Designing a nanobody against an HPt domain-containing protein

The target is an HPt domain-containing protein from Saccharobesus litoralis: MAGDDLFYVKLRALQDSEKHATVNIDAISEFTGNLSKNELNDLLDQYLQSWRAKHQDMQAAVSNEDFKLLKRLSHSLKSSAVCLGAKKVELLALLLERLCDKKNIPVKKVNVATLALLEQLAMVTQKIQQAIQNEH

The starting nanobody, numbered sequentially along its chain: QVQLQESGGGLVQPGGSLRLSCIASGRTSSIVPTGWFRQVPGKERTFVSGIDADGTLTYYVNSVKGRFTISRDRAKNTVYLQMNSLKPEDTAVYYCAAKTFYNPAPYWGQGTQVTVSS

All structures and binding outcomes here are computed predictions, not experimental measurements.

What does T34->I/A53->G/T56->G/L57->M do to the nanobody? The first three residues graze target F31, S79 and K54 respectively, while L57 rests against target Y47.

Result: Predicted affinity falls. M57 touches target Q46 and Y47, but binder N62 loses its backbone hydrogen bond to target E39, and binder A97 leaves target F31. No single mutation can be blamed.

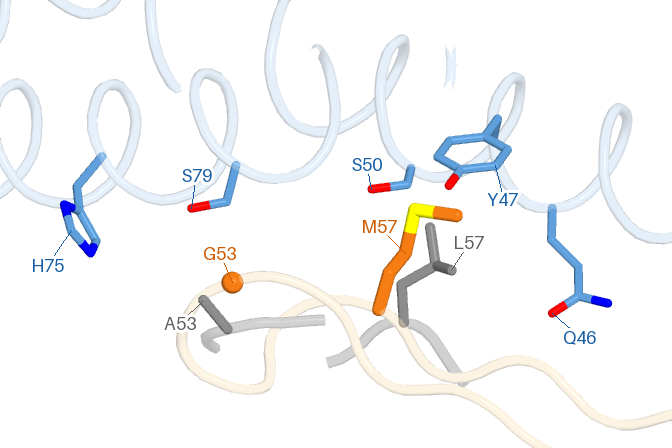
L57->M and A53->G near target Q46, Y47 and S79, with old side chains gray, new ones orange and target residues blue. Dashes in these pictures mark polar contacts in a single prediction; some don't hold up in repeat predictions, and the text doesn't count them.

Binder K99 lies against target F31. How does K99->L fare?

Result: Computed binding goes down sharply, and the nanobody cannot be placed reliably. Lysine may offer something beyond nonpolar contact, though its contacts do not reveal what.

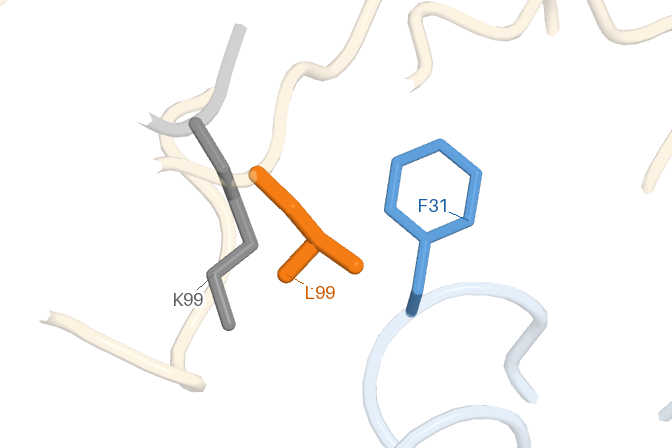
K99->L beside target F31.

What follows from G35->P, where the binder's glycine only brushes target F31?

Result: The design underperforms in silico. Proline meets F31, but the nanobody shifts: its P33 trades target F31 and C83 for S79, and its D54 loses a hydrogen bond to target S76. New contacts from binder F47 apparently do not compensate.

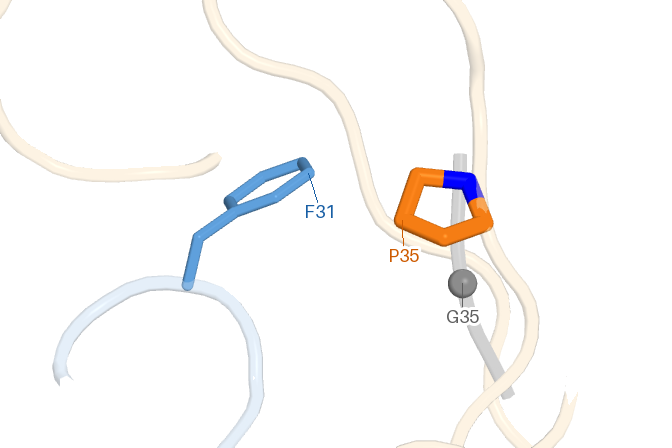
G35->P beside target F31.

Binder L57 leans on target Y47. Does its isomer, introduced by L57->I, behave differently?

Result: Predicted affinity rises, and this becomes the parent sequence. I57 touches target Y47 and S50, and the backbone of binder T58 gains a hydrogen bond to target Q46. Branching nearer the backbone may settle this part of CDR2 against the target helix.

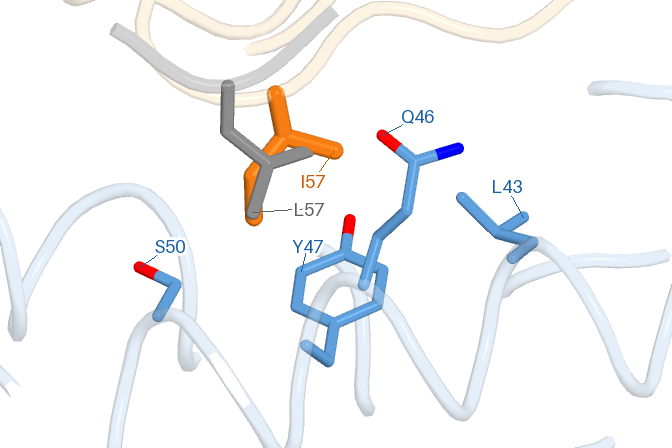
L57->I among target Q46, Y47 and S50.

In the binder's framework, Y59 contacts target L43. What is the effect of Y59->L?

Result: Computed binding goes up, so the mutation is kept. L59 nestles among target L35, E39 and L43, and binder N62 gains hydrogen bonds to target S36 and N38, although contacts with target T32 and S50 are lost. Removing the bulky ring probably lets the framework sit closer.

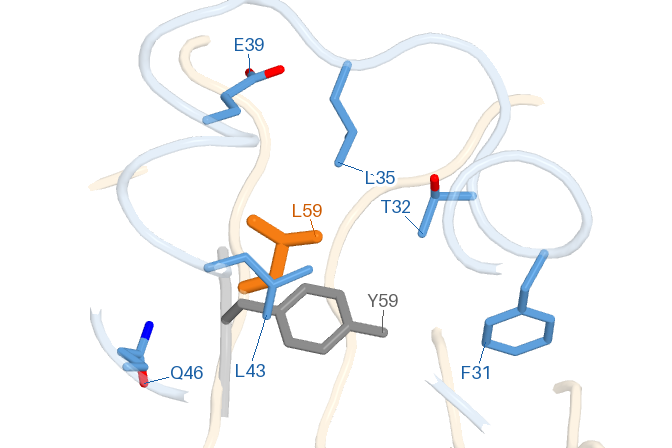
Y59->L among target L35, E39 and L43.

Binder G55 has no lasting contact with the target. What happens with G55->D?

Result: Predicted affinity is essentially unchanged, and glycine stays. Aspartate finds no partner either, which likely explains why its charge matters little.

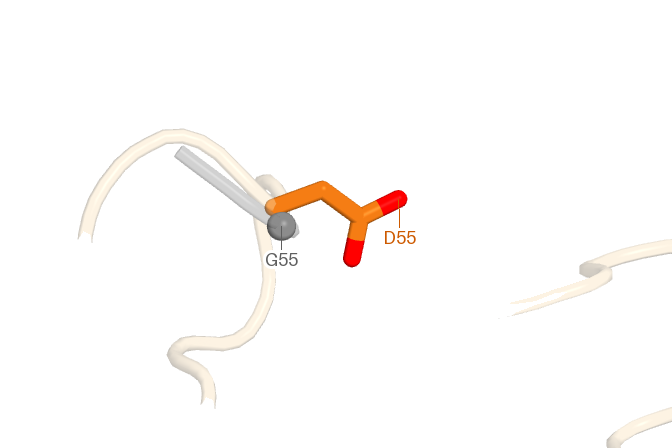
G55->D, with no target residue close enough to show.

How does the binder respond to K99->G, which removes a side chain lying on target F31?

Result: Predicted affinity decreases steeply, with no dependable binding arrangement. Since neither leucine nor glycine substitutes, lysine's reach or charge may help organize CDR3.

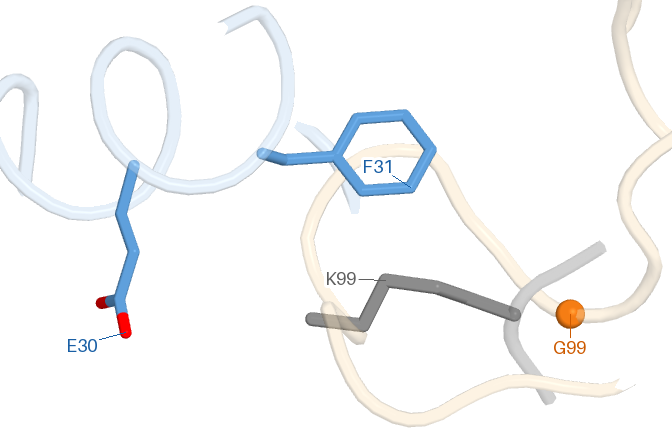
K99->G near target E30 and F31.

What if G35->F puts an aromatic ring where the binder just grazes target F31?

Result: Computed binding goes down. F35 reaches F31, but binder P33 and A97 both lose it. As with proline, filling this space seems to displace existing contacts.

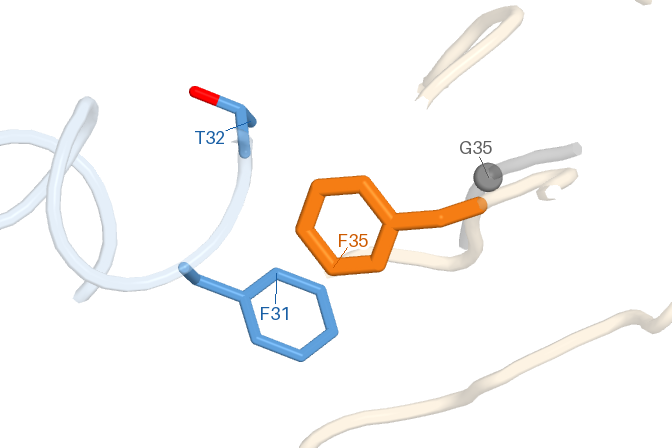
G35->F near target F31 and T32.

Binder T58 hydrogen-bonds through its backbone to target Q46. What does T58->L do?

Result: The design underperforms the parent sequence in silico by a wide margin. L58 contacts target Y47 instead of making that bond, and binder I57 loses both Q46 and Y47. Threonine may hold the local backbone in a shape that presents its neighbor to the helix.

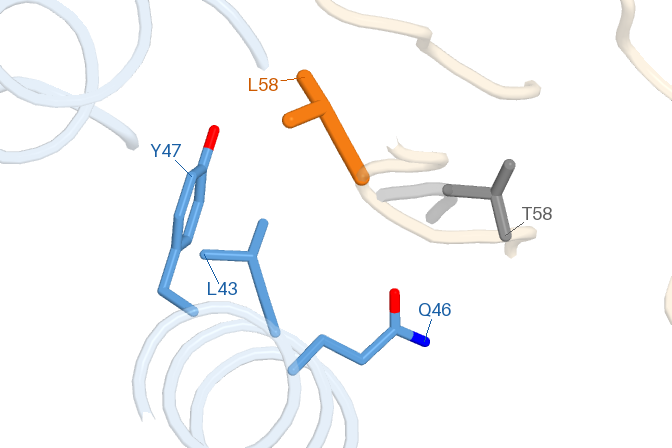
T58->L near target L43, Q46 and Y47.

Binder V32 and F101 cover target S79 and V82, with F101 also on target K78, while binder K99 and P106 touch target F31. How does V32->Y/K99->I/F101->N/P106->M perform?

Result: Predicted affinity falls greatly, and the nanobody repositions. I99 contacts target F31 and C83, but Y32 has no stable partner, and N101 and M106 only skim the surface. Lost nonpolar packing is a plausible cause, though the mutations' effects cannot be separated.

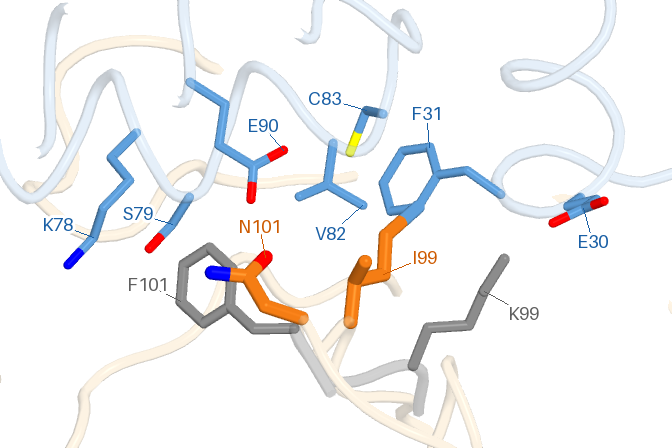
F101->N and K99->I near target F31, V82, C83 and E90.

The binder's small A97 sits against target F31. What comes of A97->R?

Result: Predicted affinity decreases. Arginine keeps F31 and hydrogen-bonds to the backbone of target E30, but binder F37 and P106 lose hold of F31. The long side chain probably crowds them away.

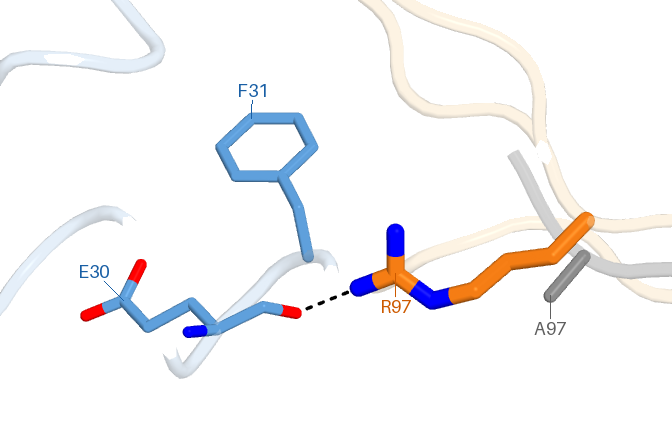
A97->R beside target E30 and F31.

What about S29->F/P33->V/D52->E/F101->Y? Binder S29 and D52 lack steady partners, P33 touches target F31 and C83, and F101 lies along target K78, S79 and V82.

Result: The design outperforms the parent sequence in silico and replaces it. E52 hydrogen-bonds to target Y47 and S80, and Y101 to target E90. V33 retains proline's contacts, while F29 merely brushes target H75. Glutamate's extra reach and tyrosine's hydroxyl plausibly help, but neither is tested alone.

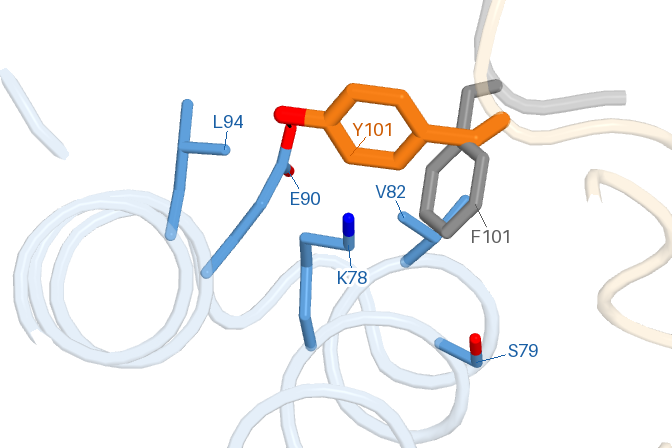
F101->Y among target K78, V82 and E90.

Binder L59 now rests on target L35 and L43. How does L59->S compare?

Result: Computed binding holds about level, and leucine is retained. Serine keeps L43, while binder F47 picks up L35. This suggests that the earlier gain owes more to removing tyrosine than to adding leucine.

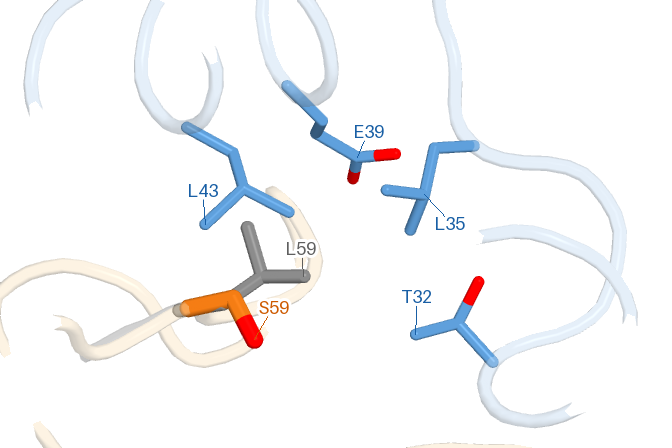
L59->S near target L35 and L43.

Binder I57 fits against target Q46, Y47 and S50. What does the polar replacement I57->N bring?

Result: There is a large fall in predicted affinity. Asparagine hydrogen-bonds to target S50 and S80 but gives up isoleucine's packing. Those bonds probably cannot repay the lost contact and the cost of taking an amide out of water.

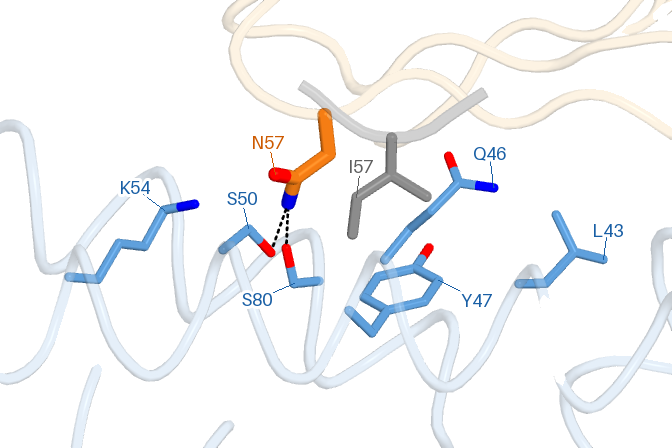
I57->N among target Q46, Y47, S50 and S80.

What happens when A97->Y swaps the binder's methyl group on target F31 for an aromatic side chain?

Result: Computed binding goes far down. Tyrosine touches F31 and hydrogen-bonds to its backbone, yet binder F37 loses F31, and binder V32 and E52 lose target C83. As with arginine, bulk here appears to disrupt the surrounding fit.

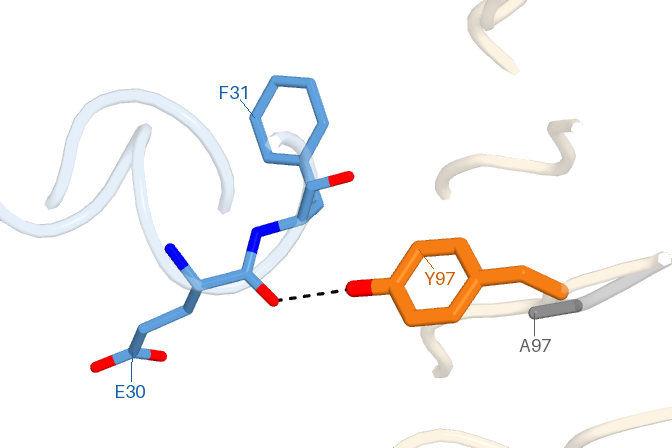
A97->Y beside target E30 and F31.

The best design carries S29->F/P33->V/D52->E/L57->I/Y59->L/F101->Y, has a confidently modelled interface and far outperforms the start in silico: QVQLQESGGGLVQPGGSLRLSCIASGRTFSIVVTGWFRQVPGKERTFVSGIEADGTITLYVNSVKGRFTISRDRAKNTVYLQMNSLKPEDTAVYYCAAKTYYNPAPYWGQGTQVTVSS

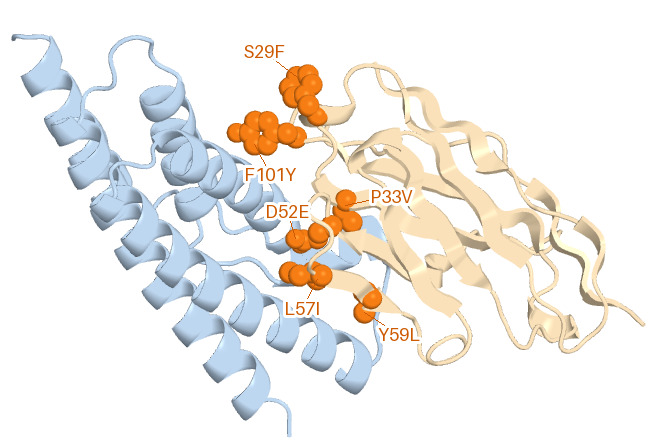
The final complex, with the target pale blue, the binder pale orange and side chains that differ from the start as orange spheres.

The predictions favor a binder that surrounds target F31 with V33, F37, A97, K99 and P106, keeping glycine at 35, a small side chain at 97 and lysine at 99. Along target Q46, Y47 and S50, they favor a branched, nonpolar isoleucine at binder position 57, with threonine beside it at 58. Near target L43, leucine or serine suits position 59 better than tyrosine, while binder N62 supplies nearby hydrogen bonds.

The best model also keeps compact V32 against target S79, V82 and C83, and uses E52 and Y101 to reach polar target partners, though these two are supported only as part of a group. The predictions argue against adding bulk around target F31, replacing binder K99 or T58, and gaining hydrogen bonds at the expense of established packing.